# Recognition of arsenate reductase ArsC by a helical minibinder

An arginine stood out from a helix of the target, the arsenate reductase ArsC from Gammaproteobacteria, offering both a positive charge to pair with and a long stem to lean against. Beside it lay a small hydrophobic patch and a largely polar loop. A 74-residue minibinder addressed this site with two helices. All structures and binding changes described here were predicted by computation, not observed in experiments.

Target sequence: MKILFICTHNACRSILSEAIARQLGRGRIQVASAGSNPATQVHPLTLAYLRDRGYRTDGLHCKSIDALGSFGPQAVVTVCDQAAQEPCPVWLRTALKVHWGLPDPSRQAGSDQDRAECFARVIATIEQRIARLLEQPFETMDAEQLTCLLGDAGGQG

Starting binder: SESFREWLIRETKRKLIETIEDFKEYIRDYERFQKNPKNKNKETKRELKEDYKENVKRYKEAIKELIELLKLLA

A model of the two together, with the target as the first chain:
Amino acid sequence: MKILFICTHNACRSILSEAIARQLGRGRIQVASAGSNPATQVHPLTLAYLRDRGYRTDGLHCKSIDALGSFGPQAVVTVCDQAAQEPCPVWLRTALKVHWGLPDPSRQAGSDQDRAECFARVIATIEQRIARLLEQPFETMDAEQLTCLLGDAGGQG
Amino acid sequence: SESFREWLIRETKRKLIETIEDFKEYIRDYERFQKNPKNKNKETKRELKEDYKENVKRYKEAIKELIELLKLLA
């Protein structure tokens, strides 16, 4: 299954989602991420906490939705509320659309420990959502079944 | 009505301000991570330092390009 994760800046939440999904879903899930207003660089804590947890970070970078015109996702997953409210580009109209909202741990107020805990919770939520997808034979599902699966996987994290 | 040139100047200034603020936050968050004694994974800290060296160059280049574009549009 081809999944495109979208947030506004493509610097934290969509990058976390891409890295986790590509590693846990290896052989079954193909994944990319993009932003509607991409940042200059991926947030340093995004990379640090992925690496600490053994996720590979090669190839992760901020990019616009238009840079992925040849990817051809079956599903588009928005991970921030702002991105969920934005109009979908025409070439993505046929993709299944799901919202898997996440708090932005890179902007968590408080201590360094508060931010580290927020990253841990966000990462764990993403891991649980991907694990729920991997429990199902989604390769044999039709569009209606996939929409239900994607909604169920994101709604109970 | 705003001309395309006027619009491009406004959007370029906006992007320049955003890029400068993102760069400041990037440096701050990088330094806080590296200086925190609870972050003990040497390989993570080494890889992040390598990213930092390259990314500082990329921020400086992005800012320079935006400034040069504003000069051309003036």

At the start, the binder's second helix met that arginine, target R51, with salt bridges from E47 and D51. Binder Y26, F33 and L48 covered the patch formed by target P44, L45, A48 and Y49, while binder D29 engaged target H43 and R115. Each mutant of the binder was compared with the reference, meaning the best design up to that point.

## 1. S1G, Q34M and K38A

Binder S1 and Q34 had no lasting contact with the target, and the loop residue K38 only grazed target Q113. Carrying S1G, Q34M and K38A, the binder was predicted to bind far less readily. It could no longer be placed reliably on the target, a result that the sparse original contacts did not explain.

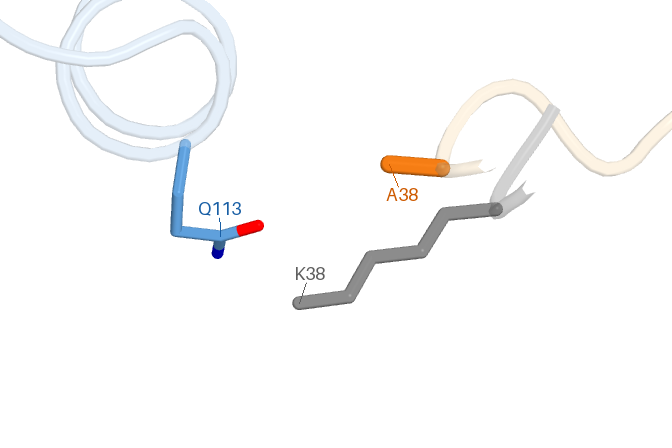
K38A near target Q113, with the mutant overlaid on the earlier pose; close-ups show the old side chain in gray, the new one in orange and target residues in blue. In every panel, a dashed line is a polar contact in that particular model; the text follows the consensus of the predictions, so the two can differ.

## 2. R32Q, N55H and R58I

On the first helix, binder R32 formed a salt bridge with target D112 while lying near the like-charged target R115. On the second, N55 and R58 rested against target Q41. Once R32Q, N55H and R58I were introduced, the design became a much weaker binder in the model, with no dependable bound arrangement. Losing the ion pair or disturbing the fit around Q41 could each have contributed.

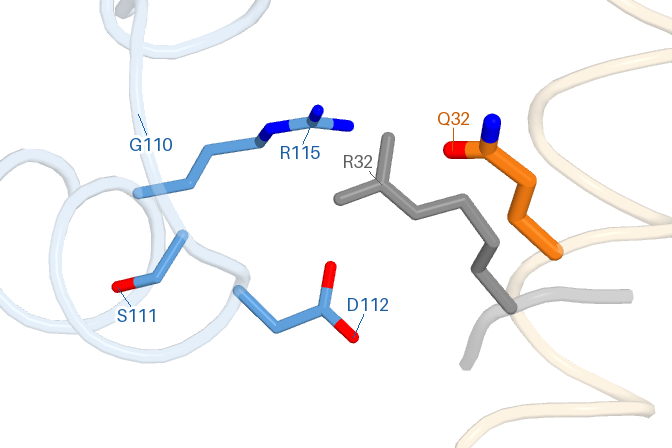
R32Q, overlaid on the earlier pose, with target G110, S111, D112 and R115.

## 3. E25I, K45R and Y59F

Binder Y59, on the second helix, lay against target T40 and Q41, whereas E25 and K45 had no regular partner on the target. Together, E25I, K45R and Y59F within the binding helices favored predicted binding, and this mutant became the reference.

F59 kept both contacts, suggesting that the ring sufficed without its hydroxyl. I25 and R45 made no stable target contacts, so the source of the gain remained unclear.

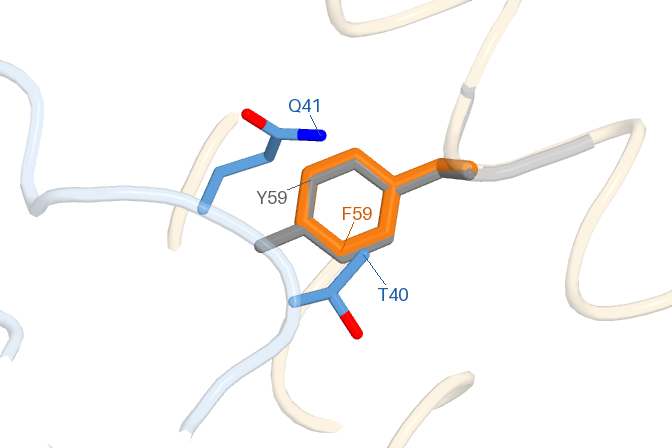
Y59F beside target T40 and Q41.

## 4. D51Q

D51Q replaced a second-helix carboxylate, salt-bridged to target R51, with a longer, neutral amide. The substitution greatly weakened computed binding and left the binder's placement uncertain. An amide can accept a hydrogen bond from arginine but cannot balance its charge, so the lost ion pair was the likely cause.

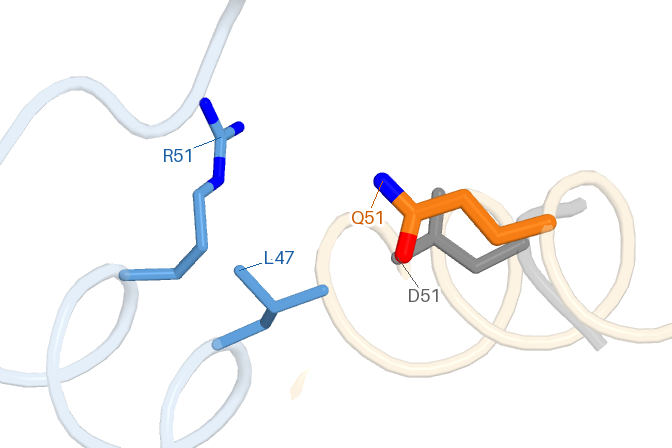
D51Q with target L47 and R51.

## 5. E18T, T44G and E47D

Binder T44 sat against target A48, R51 and D52 and hydrogen-bonded to the last. A turn along the second helix, E47 lay along R51 and paired with its charge, while E18 on the first just brushed target N37. With E18T, T44G and E47D, the binder was expected to associate much less readily.

No convincing complex emerged. Glycine removes the side chain and tends to loosen helices, and aspartate has less reach than glutamate, but these possible causes could not be separated.

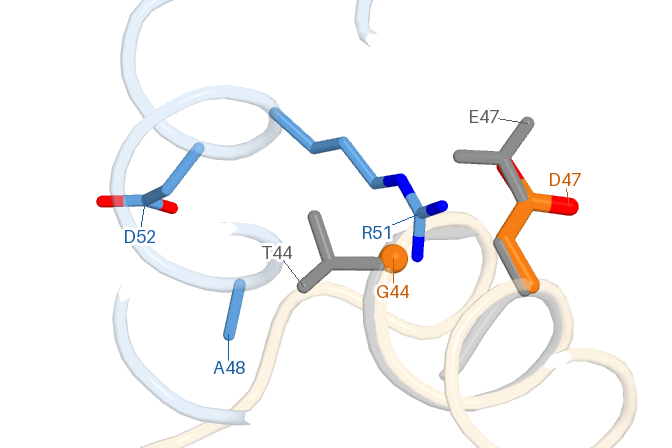
T44G and E47D with target A48, R51 and D52.

## 6. N55A

Binder N55 leaned on target Q41 from the second helix. Once N55A was introduced, the design became a tighter predicted binder and took over as the reference.

Alanine still touched Q41. Binder K15 and E18 gained hydrogen bonds to target N37, while F59 eased away from target T40 and Q41. A small, helix-favoring residue probably let the binder settle differently against this target loop. That reading fitted the poor showing of the larger histidine in mutant 2, although other substitutions had accompanied it.

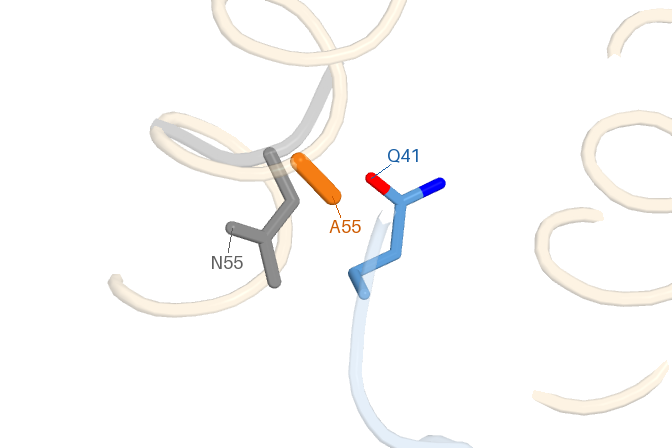
N55A beside target Q41.

## 7. K15S

Binder K15, on the first helix, donated hydrogen bonds to target N37 and the backbone of target P38. K15S at this edge of the interface had a roughly neutral influence on modelled binding and was not kept.

Serine made neither bond, and binder E18 also let go of N37. However, binder R58 found the backbone of target T40, and F59 returned to target T40 and Q41. These gains may have offset the losses.

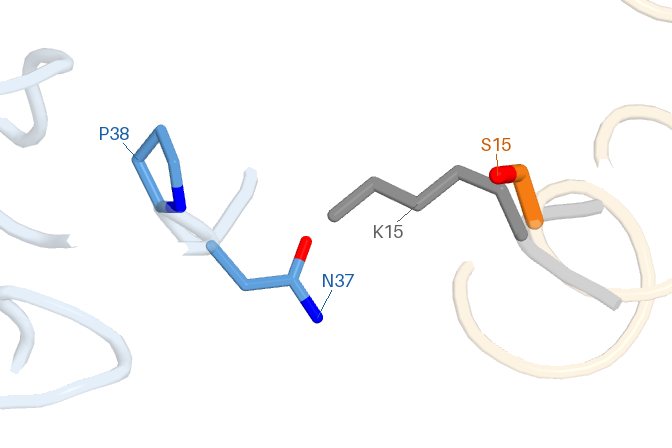
K15S with target N37 and P38.

## 8. N41R, E47D and F59H

N41, in the binder's connecting loop, hydrogen-bonded to target D52. Binder E47 paired with target R51, and F59 skimmed target T40 and Q41. N41R, E47D and F59H together sharply weakened predicted binding, leaving no well-defined complex. Arginine might have seemed a natural partner for D52, but its length may have suited the loop poorly. The shorter acid and the more polar ring were also possible causes.

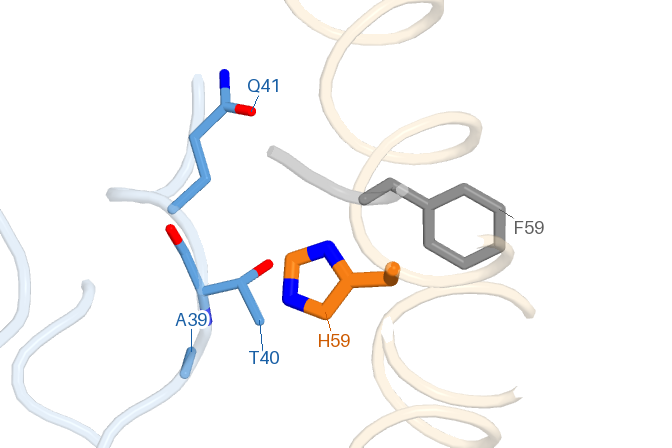
F59H with target A39, T40 and Q41.

## 9. F33N, N36F and D51E

Binder F33, near the end of the first helix, covered target L45, A48 and Y49. In the loop, N36 scarcely reached target D112, and on the second helix D51 paired with target R51. Bearing F33N, N36F and D51E, the binder was computed to bind far less readily.

Its position on the target became unreliable. Because D51E preserved the charge, a small polar amide facing the hydrophobic patch was the more obvious suspect, though it was not tested alone.

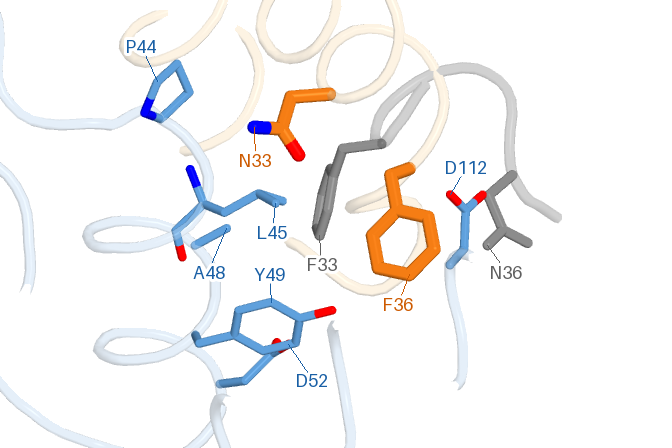
F33N and N36F with target P44, L45, A48, Y49, D52 and D112.

## 10. R14Q, E47D and L48I

Binder L48 nestled against target P44 and A48, its neighbor E47 bridged to target R51, and R14 made a glancing contact with target N37. Once R14Q, E47D and L48I were in place, the design became a far weaker predicted binder.

D47 still touched R51 but formed no salt bridge, I48 retained only A48, and Q14 had no lasting partner. Binder Y30, F33 and N41 also lost contacts with target P44, Y49 and D52, respectively. The shorter acid and the branching of isoleucine close to the backbone may together have loosened the central fit.

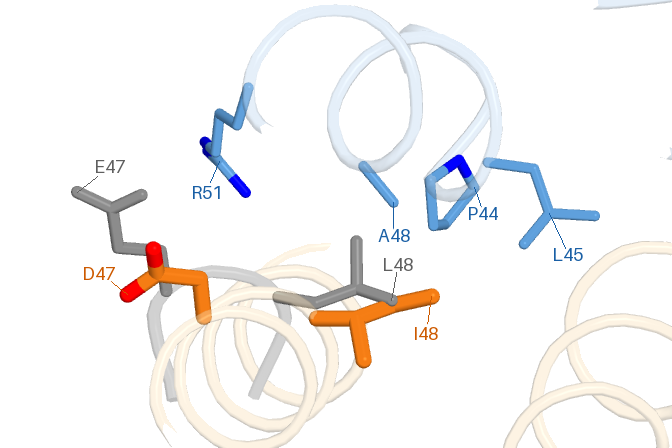
L48I and E47D with target P44, L45, A48 and R51.

## 11. N36D

The binder's loop residue N36 lay at the fringe of target D112. N36D had little influence on computed binding, and the reference stood.

The aspartate hydrogen-bonded to target Q113 but brought its negative charge close to D112. Binder Y26 gained contacts with target H43 and the Q41 backbone, and D29 with target R115, while Y30 and F33 lost contacts on the hydrophobic patch. Benefits and costs appeared to cancel.

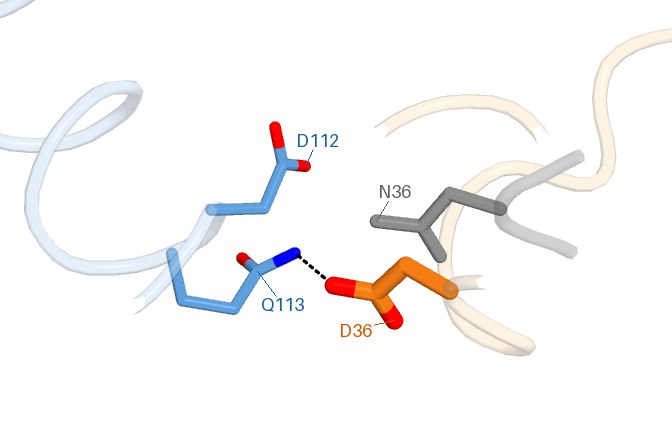
N36D with target D112 and Q113.

## 12. Y26V, F33L and F59A

Binder Y26 rested on target Q41 and P44, F33 covered target L45, A48 and Y49, and F59 lightly met target T40 and Q41. Y26V, F33L and F59A weakened binding in the model.

The binder adopted a different pose, with V26 on target L45, L33 on target A48, Y49 and D52, and A59 out of regular contact. Smaller aliphatic groups presumably could not fill the space that the three rings had occupied.

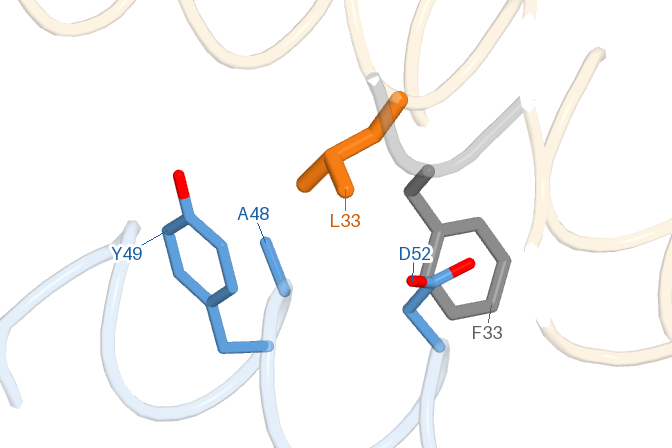
F33L with target A48, Y49 and D52, the earlier binder overlaid on the mutant's pose.

## 13. K15M, R32K and N36G

In the reference, binder K15 hydrogen-bonded to target N37 and P38, R32 sat near the positive target R115, and N36 grazed target D112. With K15M, R32K and N36G, the binder was predicted to engage much less readily, and no trustworthy pose was found.

Mutant 7 had tolerated losing the K15 bonds, so that loss alone was an unlikely explanation. Removal of the guanidinium group, a more flexible loop or the methionine itself may have mattered.

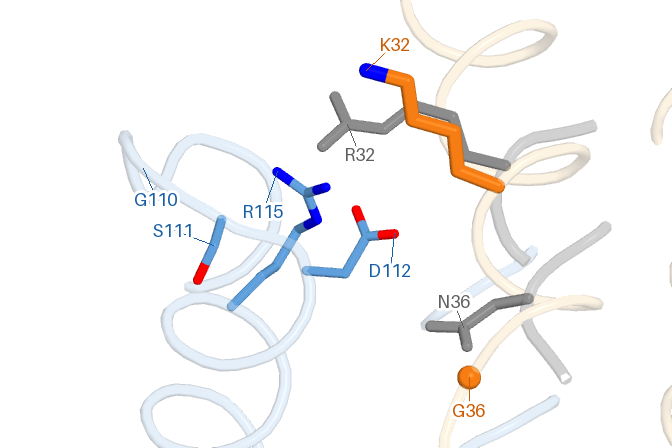
R32K and N36G with target G110, S111, D112 and R115.

## 14. A62Y

Binder A62, on the second helix, only just reached target T40. A62Y left predicted binding essentially unchanged and was not carried forward. Tyrosine touched T40 just as lightly, although binder F59 regained its contacts with target T40 and Q41. This rim position apparently had room for a ring but little to offer it.

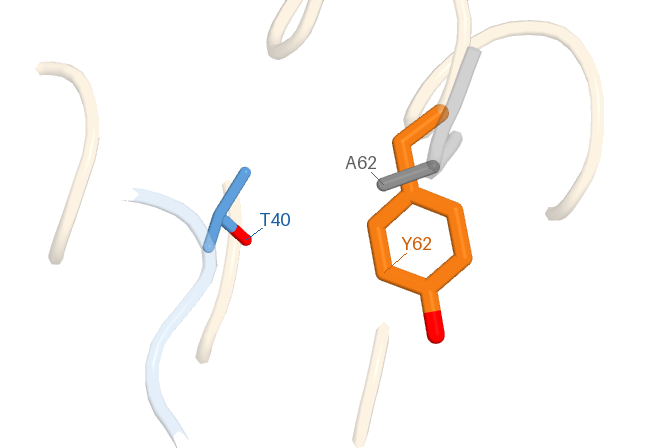
A62Y beside target T40.

## 15. K15H, F33W and K38F

Binder K15 bonded to target N37 and P38, F33 occupied the hydrophobic patch, and K38 brushed target Q113. Given K15H, F33W and K38F, the binder was modelled as binding far less readily, without a credible bound position.

Tryptophan may have been too bulky for the surface that phenylalanine covered. However, K38 had also been replaced in the unfavorable mutant 1, so the larger ring could not be singled out.

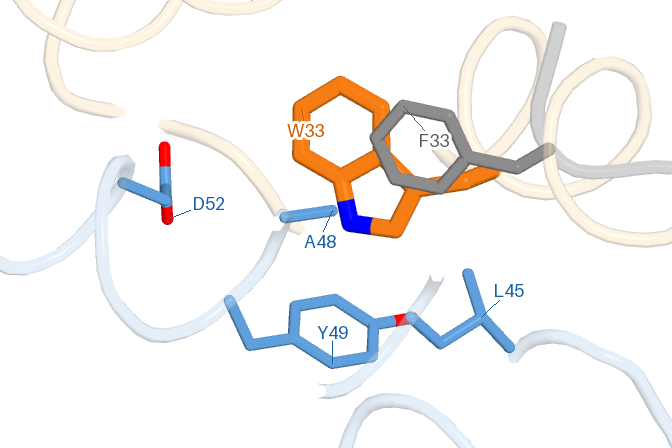
F33W with target L45, A48, Y49 and D52.

## 16. E18Y, E47K and D51E

Binder E18 hydrogen-bonded to target N37, while E47 and D51 both formed salt bridges with target R51. Once E18Y, E47K and D51E were introduced, the design became a tighter predicted binder and the new reference.

Y18 lay against target H9 and hydrogen-bonded to target R107, which also gained a salt bridge from binder D22. E51 kept the ion pair with R51, and K47 stayed against that arginine despite their like charges. Binder D29 and T44 gained contacts with target L45 and R51, respectively, while F33 lost target Y49.

The wider footprint of the first helix plausibly outweighed the repulsion, though no substitution was isolated. An acid at binder position 47 was evidently dispensable here, so a lost salt bridge need not have explained the E47D mutants.

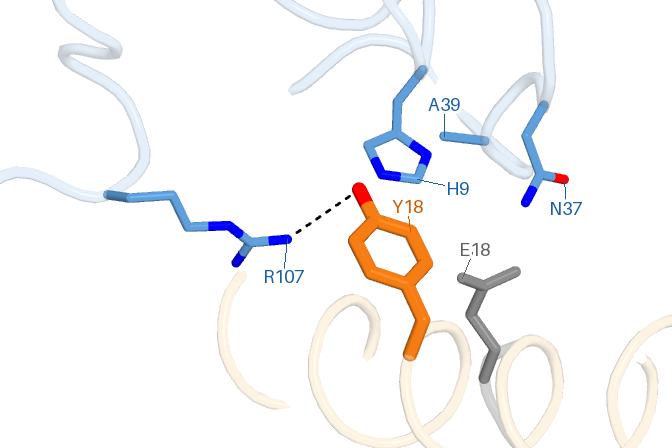
E18Y with target H9, N37, A39 and R107.

## The final design and the preferences of the site

Mutant 16 was the best design overall and was predicted to bind far better than the start, with a confidently modelled interface. It carried E18Y, E25I, K45R, E47K, D51E, N55A and Y59F.

Final binder: SESFREWLIRETKRKLIYTIEDFKIYIRDYERFQKNPKNKNKETRRKLKEEYKEAVKRFKEAIKELIELLKLLA

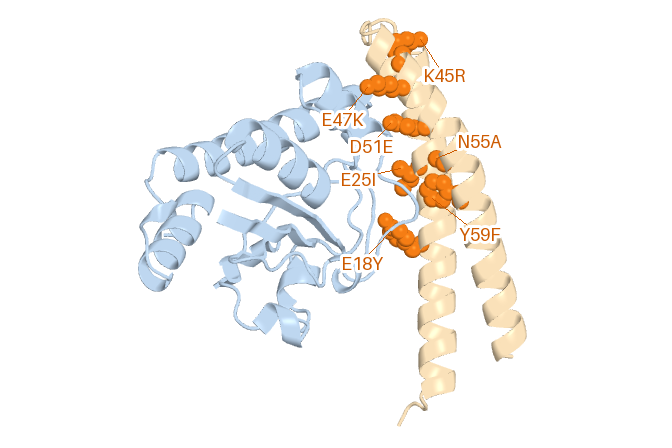
The final complex, with the target in pale blue, the binder in pale orange and side chains that differ from the start as orange spheres.

The predictions favored an acid at binder position 51 opposite target R51, and a small residue at 55 against target Q41; single substitutions supported both points. At the center, the best designs retained binder Y26, Y30, F33 and L48 over the target's hydrophobic patch. Around it, binder N41 and T44 hydrogen-bonded to target D52, D29 engaged target H43 and R115, and R32 could pair with target D112. Binder Y18, D22 and I25 extended the final interface to target R107, and F59 rested on target T40 and Q41. At the rim, serine at 15, aspartate at 36 and tyrosine at 62 were each tolerated.

The clearest thing to avoid was neutralizing binder position 51. On the weaker evidence of combined substitutions, the predictions also disfavored aspartate at 47, glycine at 36 or 44, replacing K38 or R32, and changing the size or shape of the side chains on the hydrophobic patch, particularly F33.